# Mutating a nanobody against a CBS domain-containing protein

Target, a CBS domain-containing protein: MRVKDIMHNVTKISSDVVVSEAASIMDQKQVGSMLVEKDDKIVGIMTEKDILKKIVAKGKNPDVLRVKDIMSYPIITIDANEHILGASRKLDKHRIRRLIVIENKKIIGKVTSNSISRNLKYSLAKYGSVYTRPEY

Starting nanobody, numbered sequentially rather than by an antibody scheme: QVQLQESGGGLVQAGGSLRLSCAASGTTLSDYILGWYRQAPGKEREFVATINVFDNTKYADSVKGRFTISRDNAKNTVYLQMNSLKPEDTAVYYCAVRDPVIGEPEYWGQGTQVTVSS

Here is the predicted structure of the unmutated complex.
Amino acid sequence: MRVKDIMHNVTKISSDVVVSEAASIMDQKQVGSMLVEKDDKIVGIMTEKDILKKIVAKGKNPDVLRVKDIMSYPIITIDANEHILGASRKLDKHRIRRLIVIENKKIIGKVTSNSISRNLKYSLAKYGSVYTRPEY
Amino acid sequence: QVQLQESGGGLVQAGGSLRLSCAASGTTLSDYILGWYRQAPGKEREFVATINVFDNTKYADSVKGRFTISRDNAKNTVYLQMNSLKPEDTAVYYCAVRDPVIGEPEYWGQGTQVTVSS
């Protein structure tokens, strides 16, 4: 099972949007992350975790700070043809919950740790649990 | 063809300061994440500092409060001001240019030696 088989669409937002408006857009679109654009180029990603850690936990004003002030960079990517197990390892290595899917140097989607874990669970269940496991 | 040239390295006493420069040709640095990395003898190359397209900076814990990364887009140059230098800072320092989307640095400089004597 490859990353492109389980990927989701991405949402984009301007780097100049204030964080409170960006949070409203995230809620309206029911997304946990948005790609950040500057002059039609992707320059970073903003997540719910960024808002929690960089605004709420630090007592900062989301009506003054902009997406560019709190976004995460660089974007961590994975090739669309990578196996979902490889994607899981990359998420763990970088301690992140999302990877941006790239094919032919273009962003084509995203994958989340929950989506990867669910599909790994089903993959292991299909082959059965008769094989030896580290905790077993 | 993109070329990065570091300068400003040398020998300095512990507690001293150096300012590294990295001039680029063949590209415009304003659209890139710029970084400084270092490699001590017998060790792997390690992250020191980055500056993004909005001049937001990140530092390795070992250099926070002592090193400052900056850029001058008009001169197509990135800088590393190194203060309160320690013998542990002895390394070859490399500048690097990274696209915000592509996961690895695309271009590296040749490196400049920094040696901090006790």
């Amino acid at each position: 099972m490859r990353v492109k088989d389980i990927m989701h669409n991405v949402t984009k937002i301007s780097s100049d949007v204030v964080v409170s408006e960006a949070a409203s857009i995230m809620d309206q679109k029911q997304v946990g992350s948005m790609l950040v654009e500057k002059d039609d180029k992707i320059v970073g990603i903003m997540t719910e975790k960024d808002i929690l850690k960089k605004i709420v936990a630090k007592g900062k004003n989301p009506d003054v700070l902009r997406v560019k002030d709190i976004m995460s960079y660089p974007i961590i990517t994975i090739d669309a043809n990578e196996h979902i197990l490889g994607a899981s390892r990359k998420l763990d290595k970088h301690r992140i919950r999302r990877l941006i899917v790239i094919e032919n140097k273009k962003i084509i989607g995203k994958v989340t740790s929950n989506s990867i874990s669910r599909n790994l669970k089903y993959s292991l269940a299909k082959y059965g649990s008769v094989y030896t496991r580290p905790e077993y | 063809q993109v070329q990065l040239q570091e300068s400003g390295g040398g020998l300095v006493q512990a507690g001293g300061s150096l300012r590294l420069s990295c001039a680029a040709s063949g590209t415009t640095l304003s659209d890139y994440i710029l970084g400084w990395y270092r490699q001590a003898p017998g060790k792997e190359r390690e992250f020191v500092a980055t500056i993004n397209v909005f001049d937001n900076t990140k530092y390795a814990d070992s250099v926070k409060g002592r090193f400052t990364i900056s850029r001058d887009n008009a001169k197509n140059t990135v800088y590393l001001q190194m203060n309160s230098l320690k013998p542990e800072d002895t390394a070859v320092y490399y500048c690097a240019v990274r696209d915000p989307v592509i996961g690895e640095p695309e271009y590296w400089g040749q490196g400049t030696q920094v040696t901090v004597s006790s």

All structures and binding outcomes here are computed predictions, not measurements.

## 1. F54Y+T57E

Is F54Y+T57E predicted to improve or spoil binding? It tends to spoil it, so the starting design remains the current lead.

Binder F54, in CDR2, nestles among target S15, K38, V43, K68 and M71, while binder T57 only grazes target Y73. The mutant cannot be placed reliably on the target. A hydroxyl may suit the ring's surroundings poorly, but the new charge at 57 could also be responsible.

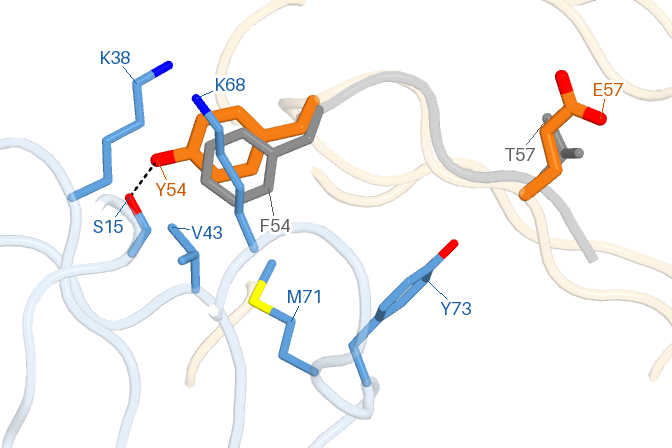
F54Y+T57E, with old side chains in gray, new ones in orange, and target S15, K38, V43, K68, M71 and Y73 in blue. The close-ups each come from a single predicted structure, whose polar contacts are dashed; the text goes by what most predictions agree on, which may be fewer bonds.

## 2. Y32K+V53I+D55G

Does Y32K+V53I+D55G make the nanobody a weaker binder? No, it is predicted to be a stronger one and becomes the current lead.

Binder residue 53 rests against target V43 as either valine or isoleucine, while binder positions 32 and 55 make no lasting contact before or after. The larger isoleucine may fill the hydrophobic contact better, though its effect cannot be separated from the others.

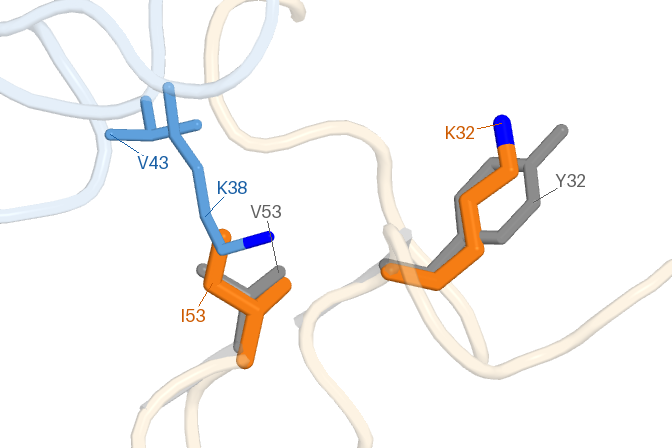
V53I and Y32K, shown with target K38 and V43.

## 3. D31Y+P105I

With D31Y+P105I, does the binder become less sticky toward the target? No, it is modelled as stickier, and both mutations carry forward.

In CDR1, D31 forms a salt bridge with target K41. Tyrosine instead lies against target D39 and K41 and hydrogen-bonds to D39. That broader contact might help, as might an indirect effect from binder position 105, where neither residue engages the target.

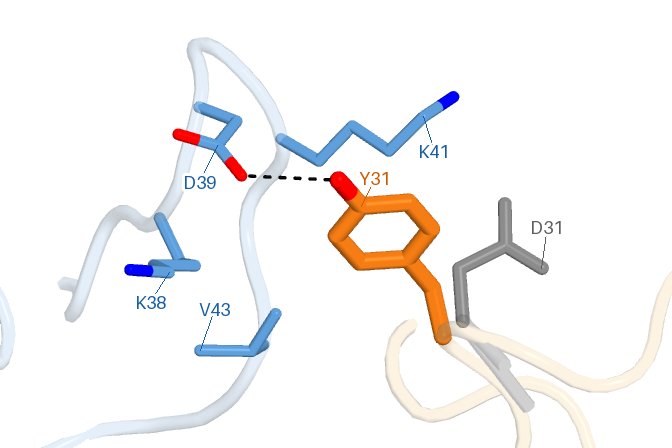
D31Y beside target K38, D39, K41 and V43.

## 4. Y31D+R98Q

Does Y31D+R98Q leave predicted binding better or worse than the current lead's? Better, so this design takes over.

Binder position 31 loses its contacts without regaining the salt bridge, and Q98 gives up the contact R98 makes with target P74. Elsewhere, binder T50 gains hydrogen bonds to target Y73, and binder V101 gains a backbone-to-backbone hydrogen bond with target I75. Binder I33, N56 and P100 lose packing against target P74, Y73 and V43, respectively. Removing the bulky arginine may let the loops resettle, although neither mutation is tested alone.

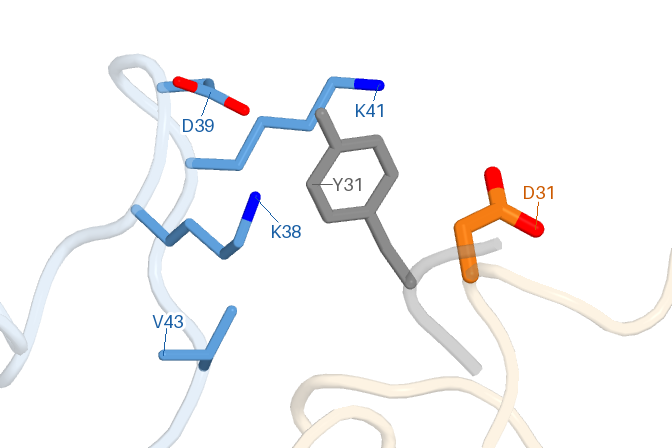
Y31D, shown with target K38, D39, K41 and V43.

## 5. I102F+E106L

Should I102F+E106L bind worse than the current lead? No, it is expected to bind better, and both mutations are kept.

Binder I102, in CDR3, only brushes target P74, I75 and T77. Phenylalanine settles against I75, T77 and the target's own I102, plausibly because its broad ring reaches a largely hydrophobic patch that isoleucine cannot cover. Binder position 106 has no stable contact either way, but could contribute indirectly.

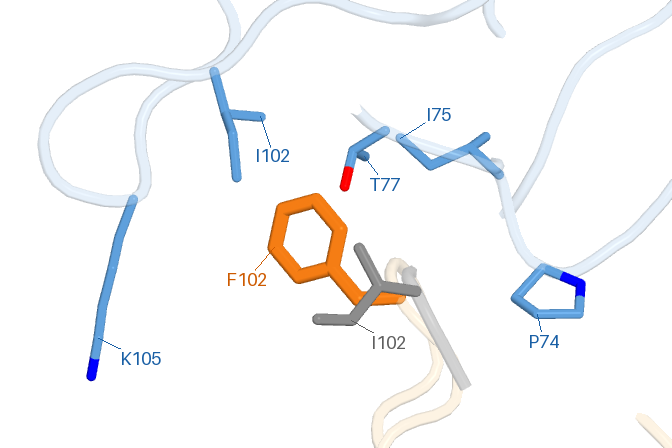
I102F near target P74, I75, T77 and I102.

## 6. N56G+F102W

Is binding enhanced by N56G+F102W? No, predicted binding is greatly diminished, and the current lead stands.

In the current lead, N56 touches target Y73 and makes a backbone hydrogen bond to it, while F102 covers the patch around target I75. The mutant yields no trustworthy bound structure. Glycine may loosen CDR2, or tryptophan may be too large for the patch.

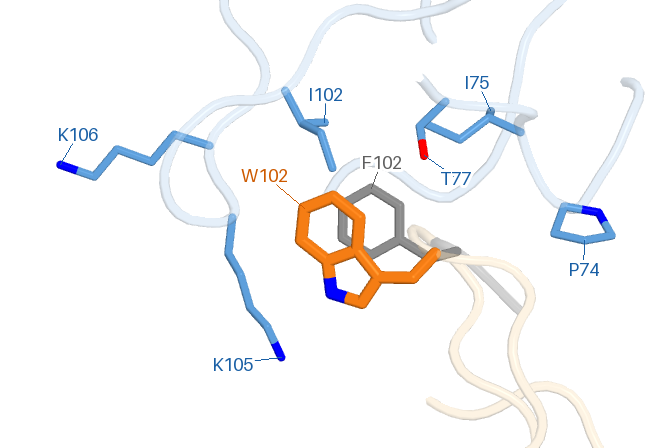
F102W with target I75, T77, I102 and their neighbors.

## 7. I53F+F54I

Does I53F+F54I tend to improve or spoil binding? It is predicted to spoil it badly and is dropped.

Binder F53 keeps the contact with target V43 and adds K41, and binder F102 picks up target I107. However, binder I54 holds only target K38, V43 and M71, losing S15 and K68. This suggests that a ring at 53 cannot stand in for the one at 54.

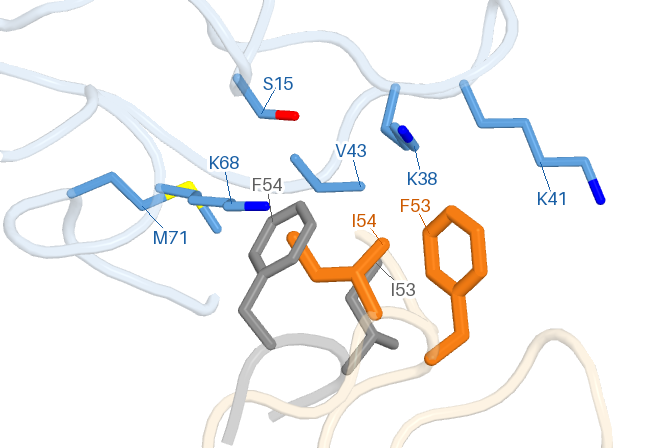
I53F+F54I among target S15, K38, K41, V43, K68 and M71.

## 8. T50F+P100T

Does T50F+P100T make a weaker binder? Yes, a far weaker one by prediction, so neither mutation is kept.

Binder F50 leans on target Y73 but lacks threonine's hydrogen bonds to it. Binder T100 meets target V43 more fully than proline does. The lost polar bonds, or the loss of proline's rigidity in CDR3, may outweigh this extra packing.

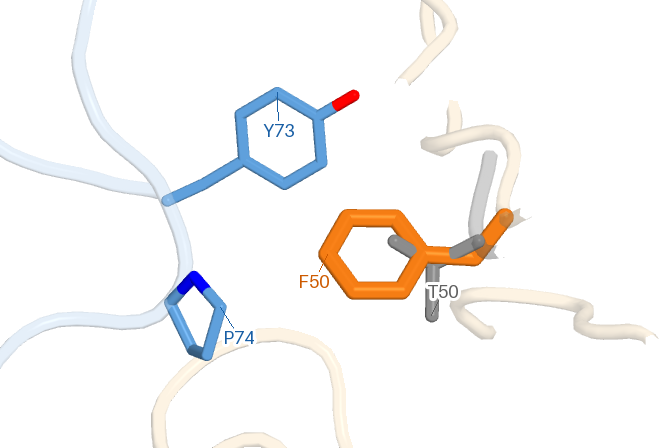
T50F next to target Y73 and P74.

## 9. K58M+P100F+V101P

Does the binder become less sticky with K58M+P100F+V101P? Yes, it is computed to be much less sticky, leaving the current lead in place.

Binder K58 lies against target Y73 and hydrogen-bonds to its backbone, P100 skims target V43, and V101 contacts target I42 and I75. The mutant's placement is uncertain. Proline has no amide hydrogen and could disrupt the backbone bond from 101 to target I75, while methionine cannot replace lysine's hydrogen bond.

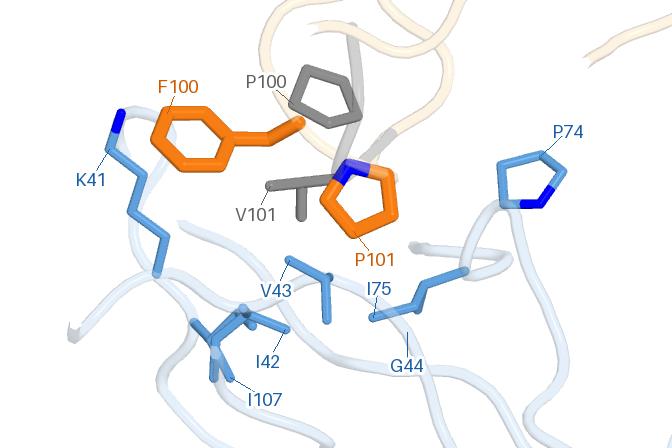
P100F and V101P with target I42, V43, I75 and nearby residues.

## 10. I53V+Q98R

Is binding better or worse with I53V+Q98R? Far worse, as modelled, so both reversions are discarded.

Binder I53 sits against target V43, whereas Q98 has no persistent contact. Restoring the starting residues leaves no dependable model of the complex. The result agrees with designs 2 and 4 but does not reveal which position matters more.

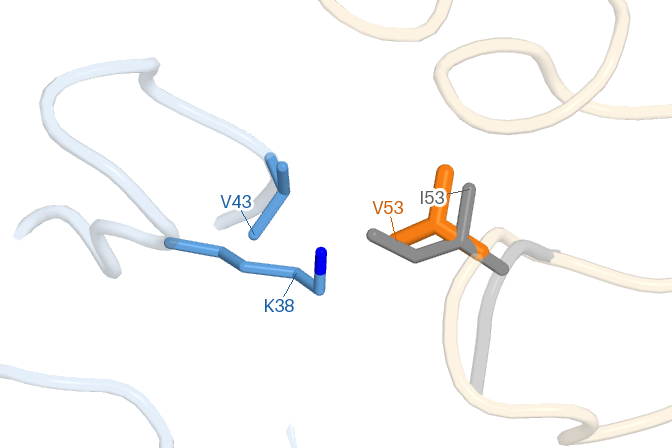
I53V near target K38 and V43.

## 11. T50E+V101L

Should T50E+V101L bind worse than the current lead? Yes, it is expected to bind much worse and is set aside.

Binder E50 touches target Y73 without threonine's hydrogen bonds. Binder L101 retains target I42 and I75 and reaches I107, but loses the backbone bond to I75, and binder F102 leaves target T77. Meanwhile, binder D31 regains its salt bridge to target K41, and binder I33 and I53 pick up target P74 and K38. These gains apparently cannot offset the lost hydrogen bonds.

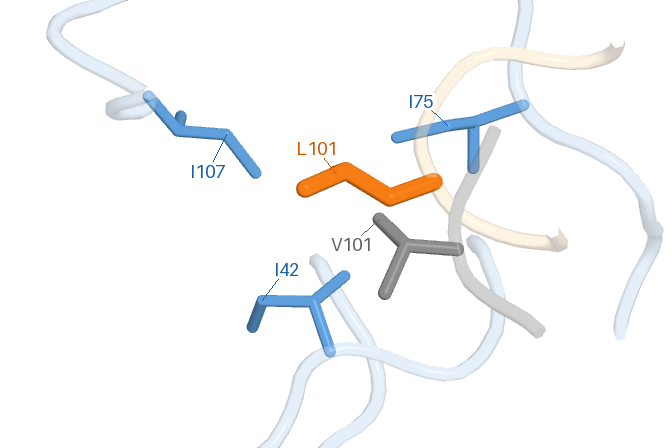
V101L alongside target I42, I75 and I107.

## 12. V101Y+F102S

Does V101Y+F102S enhance binding? No, computed binding falls sharply, and the current lead is unchanged.

Binder Y101 preserves valine's packing and backbone bond and adds target I102 and I107, while binder I53 gains target K38. Binder S102, however, only grazes target P74 and I75. Small, polar serine cannot cover phenylalanine's patch, which is the likelier cause, though tyrosine may share the blame.

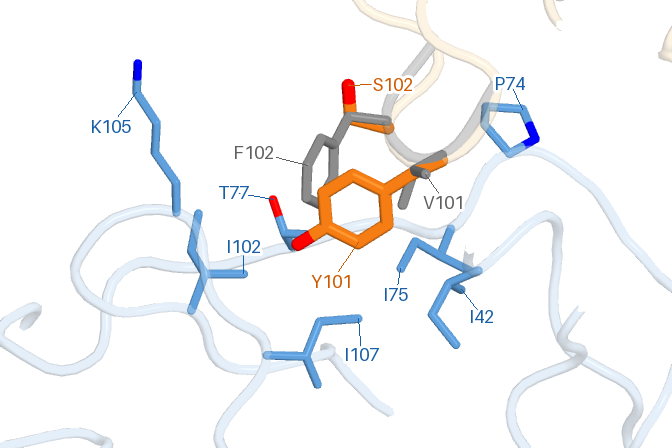
V101Y+F102S with target residues including I42, I75, T77, I102 and I107.

## 13. I53P+G103R

Would I53P+G103R improve or spoil binding? It is predicted to spoil it severely and is not retained.

In the current lead, I53 contacts target V43 and G103 lightly brushes target P74. No reliable arrangement emerges for the mutant. Proline may distort CDR2, and replacing glycine with a long, charged arginine may crowd CDR3.

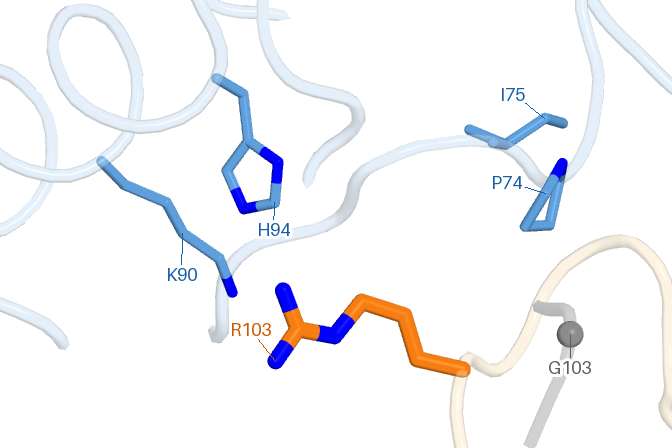
G103R with target P74, I75, K90 and H94.

## 14. I33D+T57I

Is the nanobody a weaker binder with I33D+T57I? Yes, it is modelled as far weaker, so the current lead stays.

Binder I33 presses against target Y73, which aspartate scarcely reaches, and binder T50 also loses its hydrogen bonds to Y73. Binder position 57 only skims that tyrosine before and after. Replacing a hydrophobic neighbor of the ring with a charge probably unsettles this region.

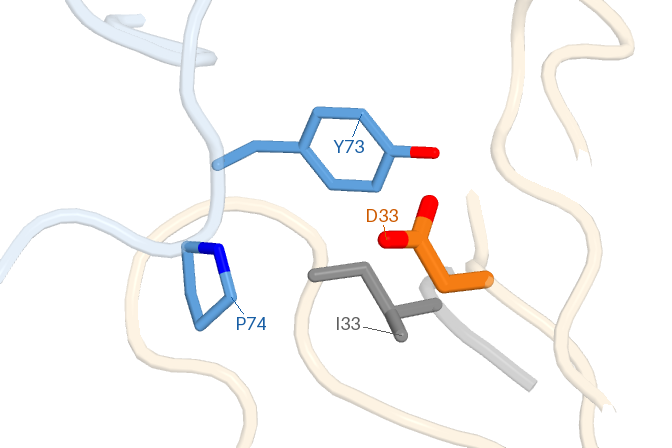
I33D beside target Y73 and P74.

## 15. F54T+T57D+V101S

With F54T+T57D+V101S, is the binder less sticky? Yes, it is predicted to be less sticky, and the mutations are dropped.

Binder T54 keeps target K38, K68 and M71 but loses S15 and V43, while binder position 57 still hardly meets target Y73. Binder S101 trades valine's packing for a hydrogen bond to the backbone of target I42 and keeps the backbone bond with I75. Binder D31 and I53 gain contact with target K41 and K38. Reduced hydrophobic coverage may explain the decline, with the hydrogen bonds perhaps limiting it.

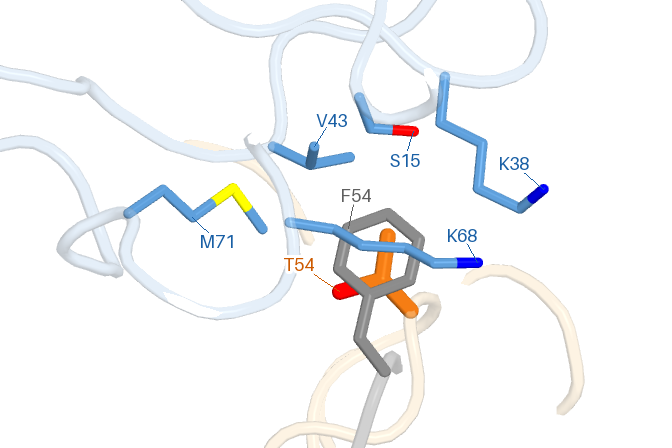
F54T among target S15, K38, V43, K68 and M71.

## 16. L29I+Q98G

Does L29I+Q98G leave binding better or worse? Much worse, by prediction, so the current lead holds.

Neither binder position steadily touches the target before or after, so direct contacts do not explain the result. Binder T50 does lose its hydrogen bonds to target Y73, suggesting an indirect change in how the loops sit.

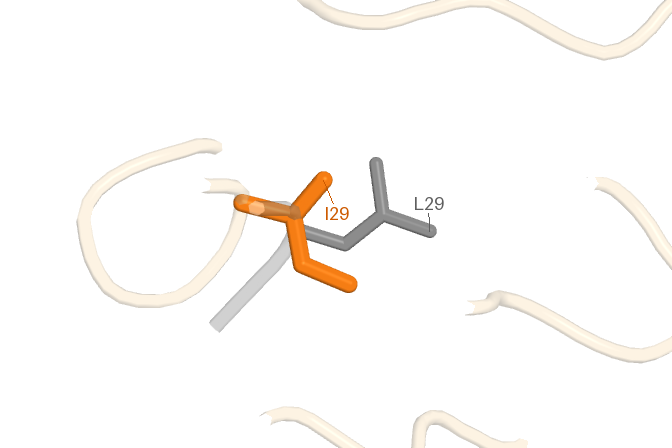
L29I, with no target residue close enough to be drawn.

## 17. N52F+N56H+F102L

Should N52F+N56H+F102L bind worse than the current lead? Yes, it is expected to bind far worse and is not kept.

Binder N52 and N56 both contact target Y73, and binder F102 covers target I75, T77 and I102. The mutant has no convincing bound position. The new rings may crowd Y73, while leucine may cover less surface than phenylalanine.

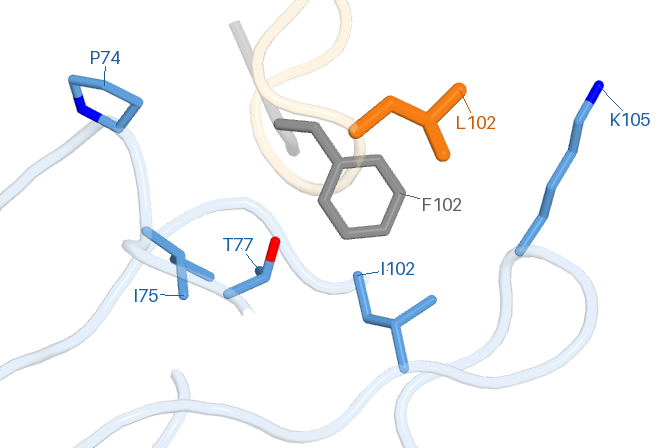
F102L near target P74, I75, T77 and I102.

## What the target wants from a binder

Design 5 is the best overall and is predicted to bind far better than the start, with moderate confidence in its modelled interface. It carries Y32K+V53I+D55G+R98Q+I102F+P105I+E106L.

Final sequence: QVQLQESGGGLVQAGGSLRLSCAASGTTLSDKILGWYRQAPGKEREFVATINIFGNTKYADSVKGRFTISRDNAKNTVYLQMNSLKPEDTAVYYCAVQDPVFGEILYWGQGTQVTVSS

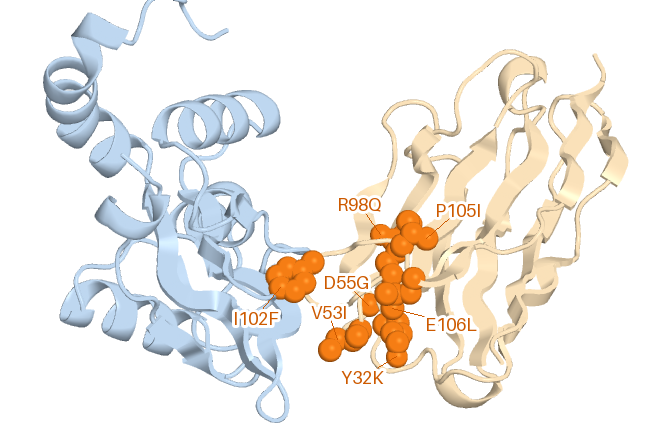
The final complex, with the target in pale blue, the binder in pale orange and side chains that differ from the start as orange spheres.

The predictions favor a binder that surrounds target Y73 with hydrophobic I33, compact N52 and hydrogen bonds from T50, N56 and K58. Nearby, they favor isoleucine at binder 53 against target V43, and phenylalanine at binder 54 among target S15, K38, V43, K68 and M71. In CDR3, they favor a compact hydrophobic V101, backbone-bonded to target I75, and F102 spread over target I75, T77 and I102. Binder Q98 may provide indirect support.

They disfavor designs that put a charge at binder 33, replace either interface phenylalanine, introduce proline at 53 or 101, or exchange the hydrogen bonds to target Y73 and I75 for extra packing. Because every design combines mutations, each single-position preference remains an inference.